# Fitting a minibinder to a glyoxalase-family protein

How can a small protein grip a surface that mixes oily, aromatic and charged side chains? Covering nonpolar groups releases water, but burying a charge without a partner is costly, and every side chain has to fit the space available.

Our target is a glyoxalase/bleomycin resistance protein/dioxygenase from Nitrosopumilus. All the structures here, and every gain, loss or tie, are computed estimates rather than measurements.

Target sequence: MMIDEIEGMTVMVSDQQKALDFYTEKLGFESKLDTDVAGFRWIVVGPPNSKTVLSLADPVNVEKWSEKKSTKLDLKIGTPTGIWFFTKNIDETYHELQSKGVEITKPEKQVWGGIMCTVYDQDKNSFGLVGDSEQH

Starting binder, 74 residues: GVVSRQTTELRNADGEVVAEITVEVDEDGRGRVIFRDMDEPPEDADVVHFDSPDEARSLARAIQAFFRKYIGLQ

Structure prediction before any mutation:
Amino acid sequence: MMIDEIEGMTVMVSDQQKALDFYTEKLGFESKLDTDVAGFRWIVVGPPNSKTVLSLADPVNVEKWSEKKSTKLDLKIGTPTGIWFFTKNIDETYHELQSKGVEITKPEKQVWGGIMCTVYDQDKNSFGLVGDSEQH
Amino acid sequence: GVVSRQTTELRNADGEVVAEITVEVDEDGRGRVIFRDMDEPPEDADVVHFDSPDEARSLARAIQAFFRKYIGLQ
């Protein structure tokens, strides 16, 4: 076995505390790390039973390093992340997230056979949410 | 005492080391991450302690990945 899993990904957020609250309180993720180092607050979240995690990063502190280090930055917020989540029951998850006030599209069958919603976080970063292809 | 120490250098586009990330494991199996900004005195390095080496490694990986992707350090 060469590569065993995707370790994690980073999502740029405008307010790390609001993001932490959204991902934990609305999406049901766990806070797996919340600490200050290198002039940044490092927040890592993920589903309770998943080893793959999301880092919720604030671009504001990045300018300290880029301004002095001549680096190139891509700090977009509120765009499609290219990340998708999985749920065993997409209809139940859709209704629960909608009832919590999460911006989410209705589950729709995709041309590739799966059923998907689009989920938006507090900053309008968007994610796919894919469920098993249960009976319609 | 420390029984394992690994250091990763973070370099800017000119090849200069601008920061170091060190993961240490002590004799009790605990880990810590030491982050040093090369523009600051070594005694001002940030230190974060963890109950396990895996937690320390996870933070070190997150720091390195962020600096490489979003700040452009090597």

Each variant carries mutations in the binder and is compared with the running best, initially the starting design.

## p.Leu59Val

Leu59, in the binder's helix, rests against target Leu33, Thr35, Val37 and Trp42. Does p.Leu59Val compromise predicted binding relative to the running best?

Prediction: Yes, it compromises it. Valine reaches only target Leu33, which binder Phe50 no longer touches. The shorter side chain probably cannot span this patch. Leucine stays.

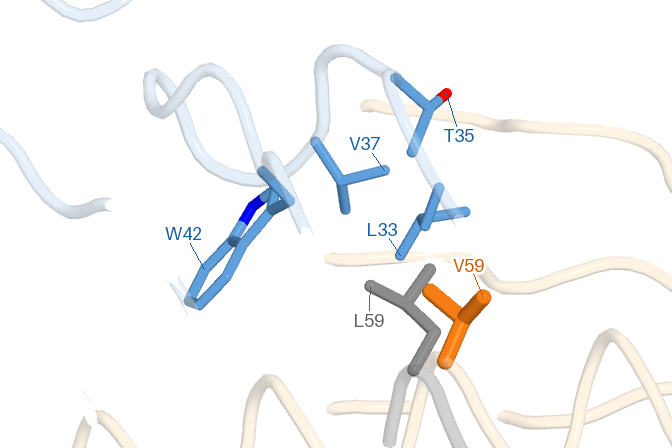
p.Leu59Val beside target Leu33, Thr35, Val37 and Trp42, with the old side chain gray, the new one orange and target residues blue. Each close-up shows one of several predicted models, with close polar atoms joined by dashes; only those that persist from model to model count as bonds in the text.

## p.Asp46His + p.Gly72Glu

Binder Asp46, on the fourth strand, touches target Val37 and hydrogen-bonds to the backbone of target Ala38. Loop residue Gly72 grazes target Thr71. Is this variant better, worse, or the same as the running best?

Prediction: Worse. Histidine bonds to the backbone of target Asp36 instead, and glutamate finds no steady partner. The binder shifts, and its Phe66 leaves target Phe40 and Ala57. That movement may be the cost, though either mutation could cause it. Neither is kept.

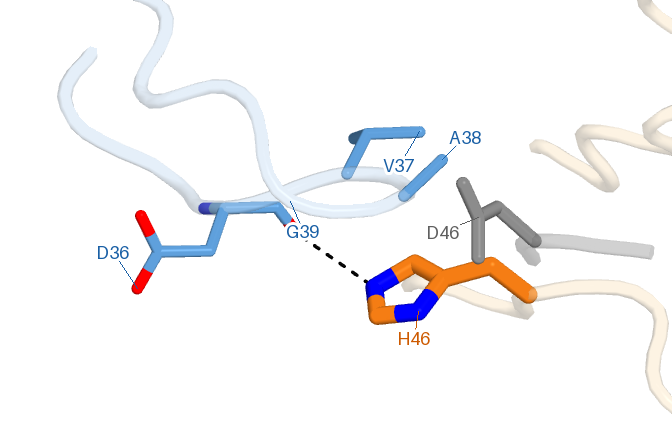
p.Asp46His near target Asp36, Val37 and Ala38.

## p.Ile71Leu

Ile71, at the end of the binder's helix, contacts target Phe40, Val62 and Trp65, and its backbone bonds to target Thr71. Does p.Ile71Leu reduce the binder's predicted affinity?

Prediction: No, affinity seems steady. Leucine keeps target Val62 and Trp65, trades Phe40 for Ser66, and makes a backbone hydrogen bond with target Glu67. Either hydrophobic isomer apparently serves, and isoleucine remains.

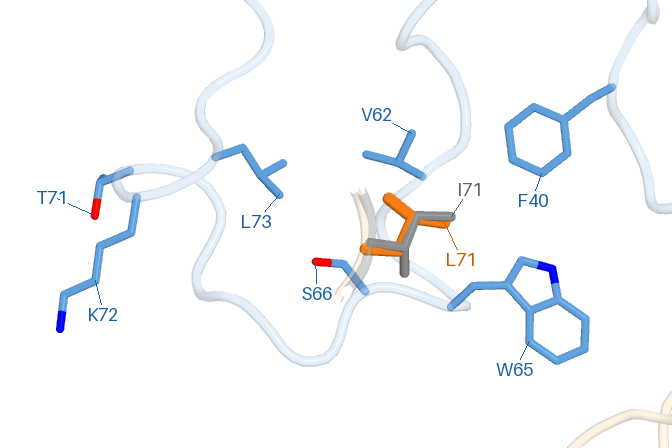
p.Ile71Leu among target Phe40, Val62, Trp65 and Ser66.

## p.Val48Asp + p.Phe66Tyr

The binder's strand residue Val48 touches target Val37, while Phe66 in the helix lies against target Phe40, Trp42, Ala57 and Val62. Does this pair compromise modelled binding?

Prediction: Yes, severely. No reliable bound arrangement emerges, so the new contacts are unknown. Both mutations bring polar groups into nonpolar surroundings, which plausibly costs too much hydration, but their effects cannot be separated. Both are dropped.

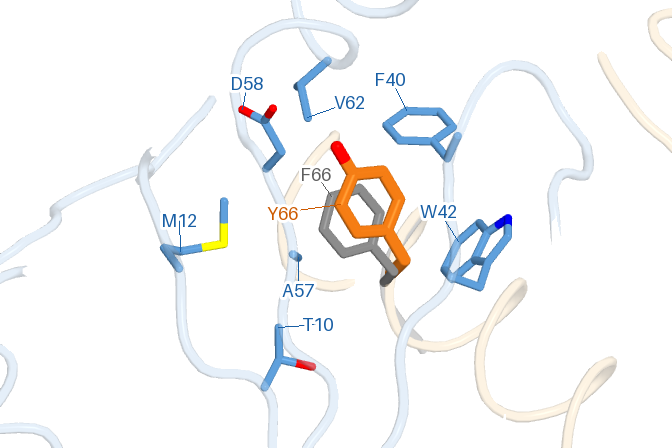
p.Phe66Tyr, laid onto the earlier design's pose, near target Phe40, Trp42, Ala57 and Val62.

## p.Asn12Glu

Asn12, in a binder loop, only brushes target Lys69. Does p.Asn12Glu come out better, worse, or the same?

Prediction: Worse. Despite the nearby positive charge, glutamate makes no lasting contact, and binder Phe35 loses target Val37. These small changes do not clearly explain the result. Asparagine stays.

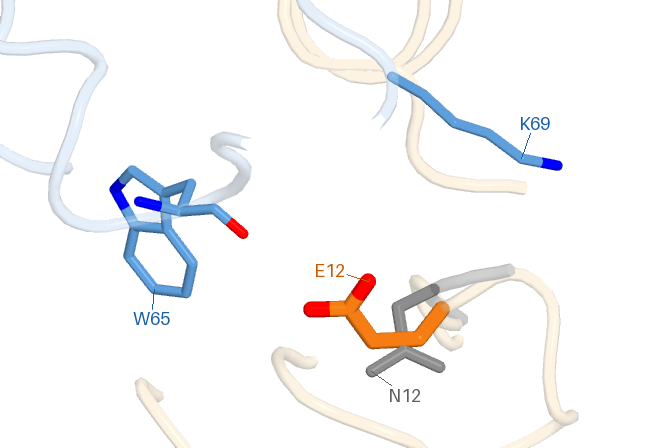
p.Asn12Glu near target Trp65 and Lys69.

## p.Asn12Thr + p.Arg61Gln

Binder Asn12 again starts at the fringe of target Lys69, while Arg61 in the helix forms a salt bridge with target Glu7. Do these mutations reduce predicted affinity?

Prediction: Yes, affinity seems to decrease. Threonine has no stable partner, and neutral glutamine scarcely reaches target Glu7. Losing the charge pair is a plausible cause, but replacing Asn12 was unfavorable on its own earlier. The running best stands.

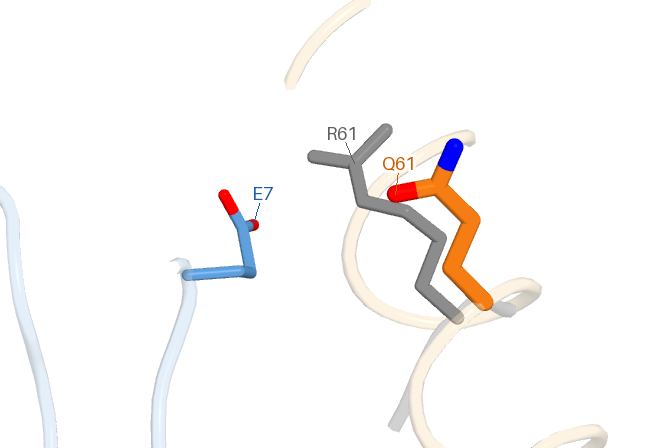
p.Arg61Gln opposite target Glu7.

## p.Gly29Asn + p.Ser58Arg + p.Ile63Met

Binder Gly29, on the third strand, has no regular target contact. In the helix, Ser58 grazes target Glu7, and Ile63 meets target Val37 and Trp42. Does this trio compromise predicted binding?

Prediction: No, it's an improvement, and all three carry forward. Asn29 stays out of contact, Arg58 leans on target Lys32, and Met63 keeps isoleucine's partners. Arginine's reach or methionine's flexibility may help, but no single mutation can claim the gain.

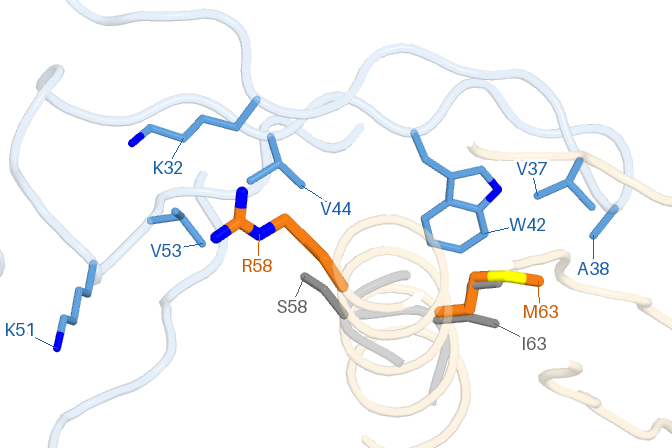
p.Ile63Met and p.Ser58Arg with target Lys32, Val37 and Trp42.

## p.Met63Leu

The binder's new Met63 covers target Val37 and Trp42. Is p.Met63Leu better, worse, or the same as the running best?

Prediction: The same. Leucine holds both partners, while neighboring contacts are gained and lost. This position seems to accept more than one medium-sized hydrophobic shape. Methionine is retained.

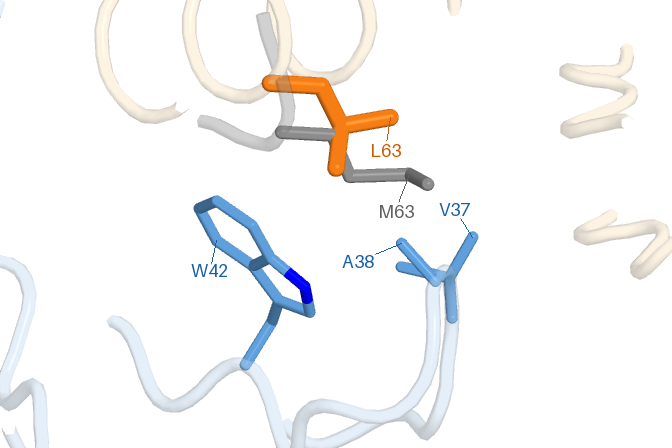
p.Met63Leu against target Val37 and Trp42.

## p.Asn12Trp + p.Phe50Thr + p.Gly72Glu

In the running best, Asn12 brushes target Lys68, Phe50 on the fourth strand covers target Leu33, and the Gly72 backbone bonds to target Lys69. Does this combination reduce computed affinity?

Prediction: Yes, affinity seems to fall sharply. Tryptophan gains target Trp65 and Lys69, but threonine loses target Leu33, and glutamate only skims target Leu73. The lost hydrophobic cover and hydrogen bond may outweigh the new packing. None is kept.

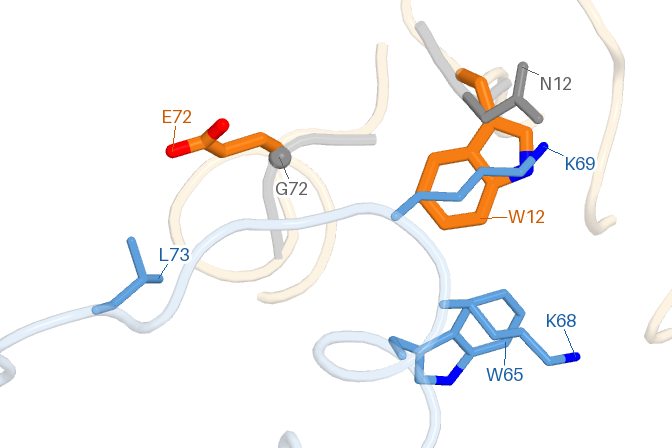
p.Asn12Trp and p.Gly72Glu near target Trp65, Lys68, Lys69 and Leu73.

## p.Ala62Met

Ala62, in the binder's helix, makes only glancing contact with target Trp42 and Val44. Does p.Ala62Met compromise predicted binding?

Prediction: No, it improves it and becomes the running best. Methionine settles against both residues, probably filling space that alanine leaves empty. Binder Arg58 also moves from target Lys32 to Glu7, forming a salt bridge and a hydrogen bond to its backbone.

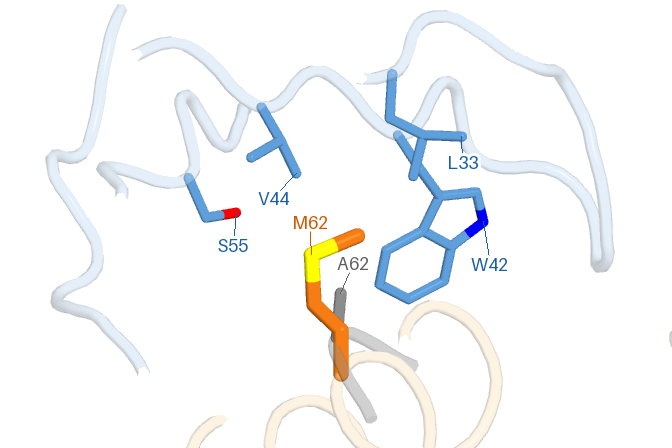
p.Ala62Met beside target Trp42 and Val44.

## p.Phe35Ile + p.Asp46Asn + p.Leu59Ala

Binder Phe35, on the third strand, contacts target Ala38 and Trp65. Binder Asp46 bonds to the target's Ala38 backbone, and Leu59 meets target Leu33, Thr35 and Trp42. Is this variant better, worse, or the same?

Prediction: Much worse. Isoleucine touches only target Val37, asparagine bonds to the target's Asp36 backbone instead, and alanine loses all steady contact. Shrinking position 59 probably contributes, as with valine, though the other mutations may too. All are discarded.

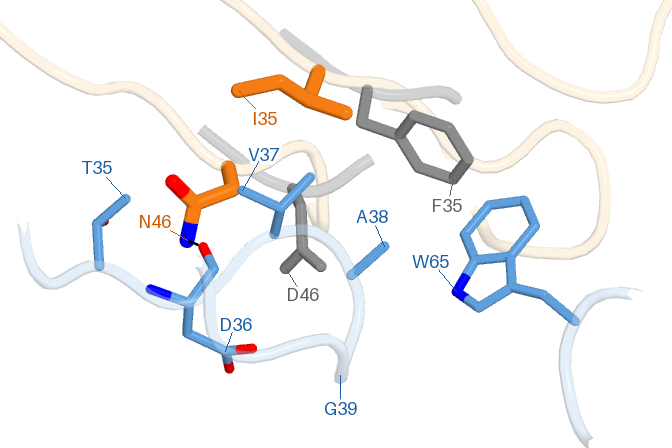
p.Asp46Asn and p.Phe35Ile around target Asp36, Val37, Ala38 and Trp65.

## p.Leu59Glu + p.Phe66Leu

Binder Leu59 spans target Leu33, Thr35 and Trp42, and binder Phe66 now contacts target Phe40 and Trp42. Do these helix mutations reduce predicted affinity?

Prediction: Yes, affinity seems to drop steeply. Glutamate retains only target Leu33, while the new leucine keeps both aromatic partners. A charge on a largely oily patch is a likely penalty, but losing the ring at 66 could add to it. Neither carries forward.

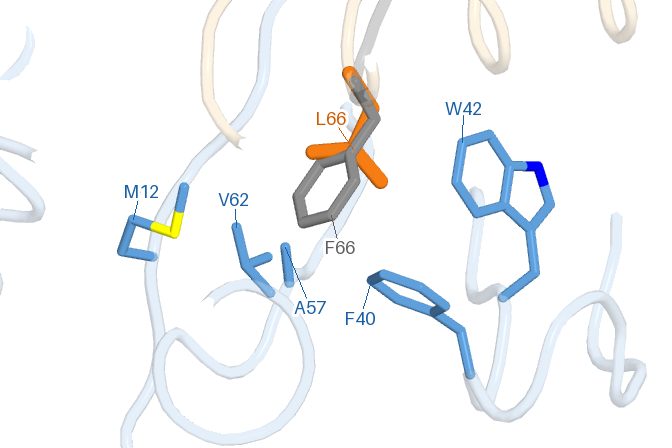
p.Phe66Leu beside target Phe40 and Trp42.

## p.Phe66Asp + p.Tyr70Pro

Binder Phe66 meets target Phe40 and Trp42, and one helical turn later Tyr70 lies across target Thr10, Met12 and Leu75. Does this pair compromise modelled binding?

Prediction: Yes, badly. Aspartate touches only target Trp42, proline has no steady contact, and the binder shifts. Two rings are gone, a charge faces an aromatic surface, and proline may distort the helix. Both original residues stay.

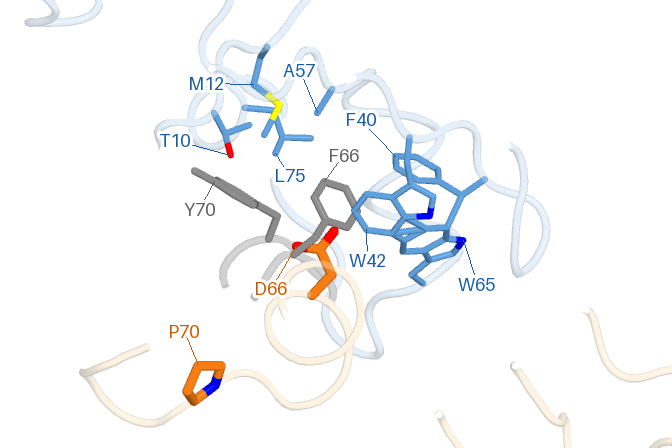
p.Phe66Asp and p.Tyr70Pro with target Thr10, Met12, Phe40, Trp42 and Leu75.

## p.Thr7Ser + p.Leu59Phe

Binder Thr7, on the first strand, has no consistent target partner, while Leu59 contacts target Leu33, Thr35 and Trp42. Is this variant better, worse, or the same as the running best?

Prediction: Better, and both mutations are kept. Serine also makes no steady contact. Phenylalanine holds leucine's three partners and adds target Val37. Broader hydrophobic coverage would fit the poorer results with valine, alanine and glutamate, although phenylalanine is not tested alone.

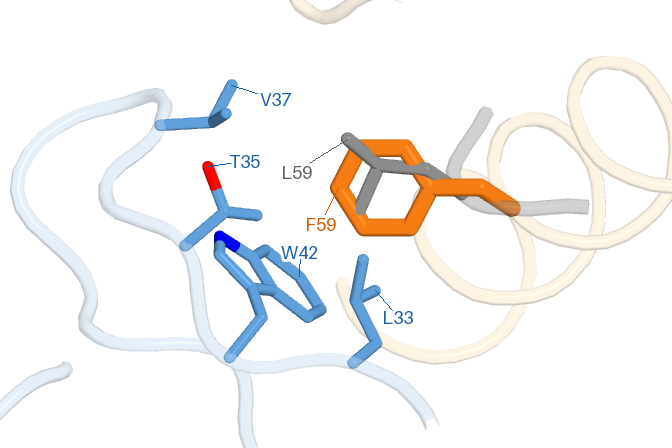
p.Leu59Phe against target Leu33, Thr35, Val37 and Trp42.

## p.Asp28Arg + p.Ser52Glu

Asp28 and Ser52 sit in binder loops, neither in steady contact with the target. Do these charge changes reduce predicted affinity?

Prediction: No, affinity seems steady. Neither replacement engages the target, which probably explains the tie. The running best is unchanged.

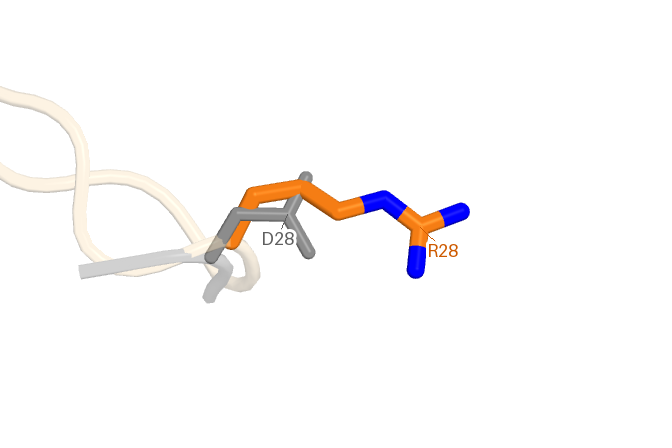
p.Asp28Arg, with no target residue close enough to draw.

## p.Met62Phe

Binder Met62 nestles against target Trp42 and Val44. Does p.Met62Phe compromise predicted binding?

Prediction: Yes, it compromises it. Phenylalanine keeps target Val44 and reaches Glu7 and Val53, but loses target Trp42. Since methionine outperforms both alanine and phenylalanine, this space seems to suit a long, flexible chain better than a stub or a rigid ring. Methionine stays.

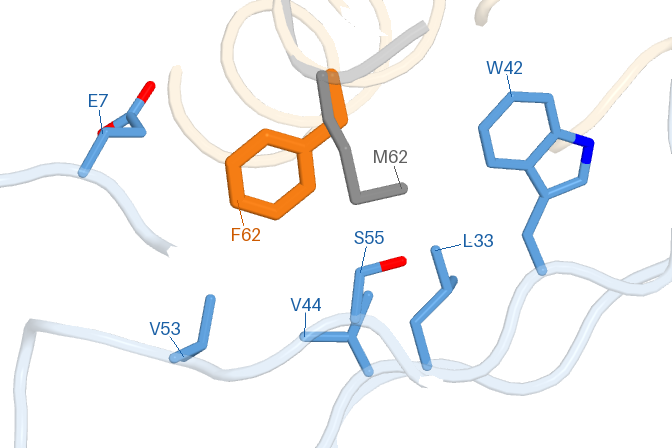
p.Met62Phe among target Glu7, Trp42, Val44 and Val53.

## p.Val18Gln + p.His49Val

Binder Val18, on the second strand, touches target Trp65 and Lys68, while His49 on the fourth has no regular partner. Is this variant better, worse, or the same?

Prediction: The same. Glutamine only grazes those two target residues, and the new valine makes no lasting contact. The packing at 18 may matter little, unless the other mutation compensates. Neither is adopted.

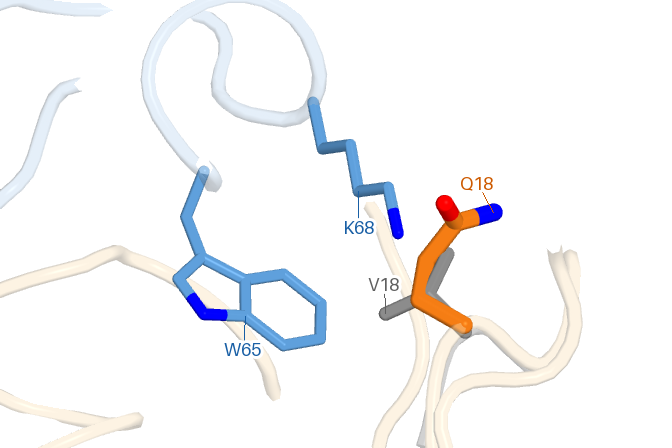
p.Val18Gln near target Trp65 and Lys68.

## What this target wants

The overall best design carries p.Thr7Ser + p.Gly29Asn + p.Ser58Arg + p.Leu59Phe + p.Ala62Met + p.Ile63Met. It is predicted to bind far better than the start, with a confidently modelled interface.

Final sequence: GVVSRQSTELRNADGEVVAEITVEVDEDNRGRVIFRDMDEPPEDADVVHFDSPDEARRFARMMQAFFRKYIGLQ

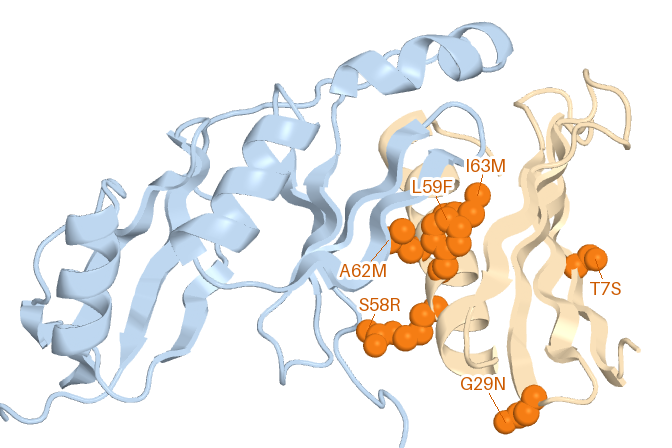
The final complex, with the target pale blue, the binder pale orange and side chains that differ from the start as orange spheres.

The predictions favor a hydrophobic helix face centered on target Trp42, which binder positions 59, 62, 63, 66 and 67 all touch. That means a large nonpolar residue such as phenylalanine at 59, flexible methionine at 62, and methionine or leucine at 63. Isoleucine or leucine suits 71. The best design also keeps rings at 66, 67 and 70, though 67 is never varied and the others change only in pairs.

Around this core, the favored model places binder Phe35 on target Trp65 and Phe50 on target Leu33, with Asp46 bonded to the target's Ala38 backbone. Binder Arg58 and Arg61 pair with target Glu7, while the untested binder residues Asp37, Asp39 and Glu40 meet target Lys64 or Lys68.

The predictions argue against shrinking position 59, putting a ring at 62, or introducing charges into the hydrophobic face or proline into the helix. They also favor leaving the binder's Asn12 and Gly72 alone, since every variant that changes either one fares worse.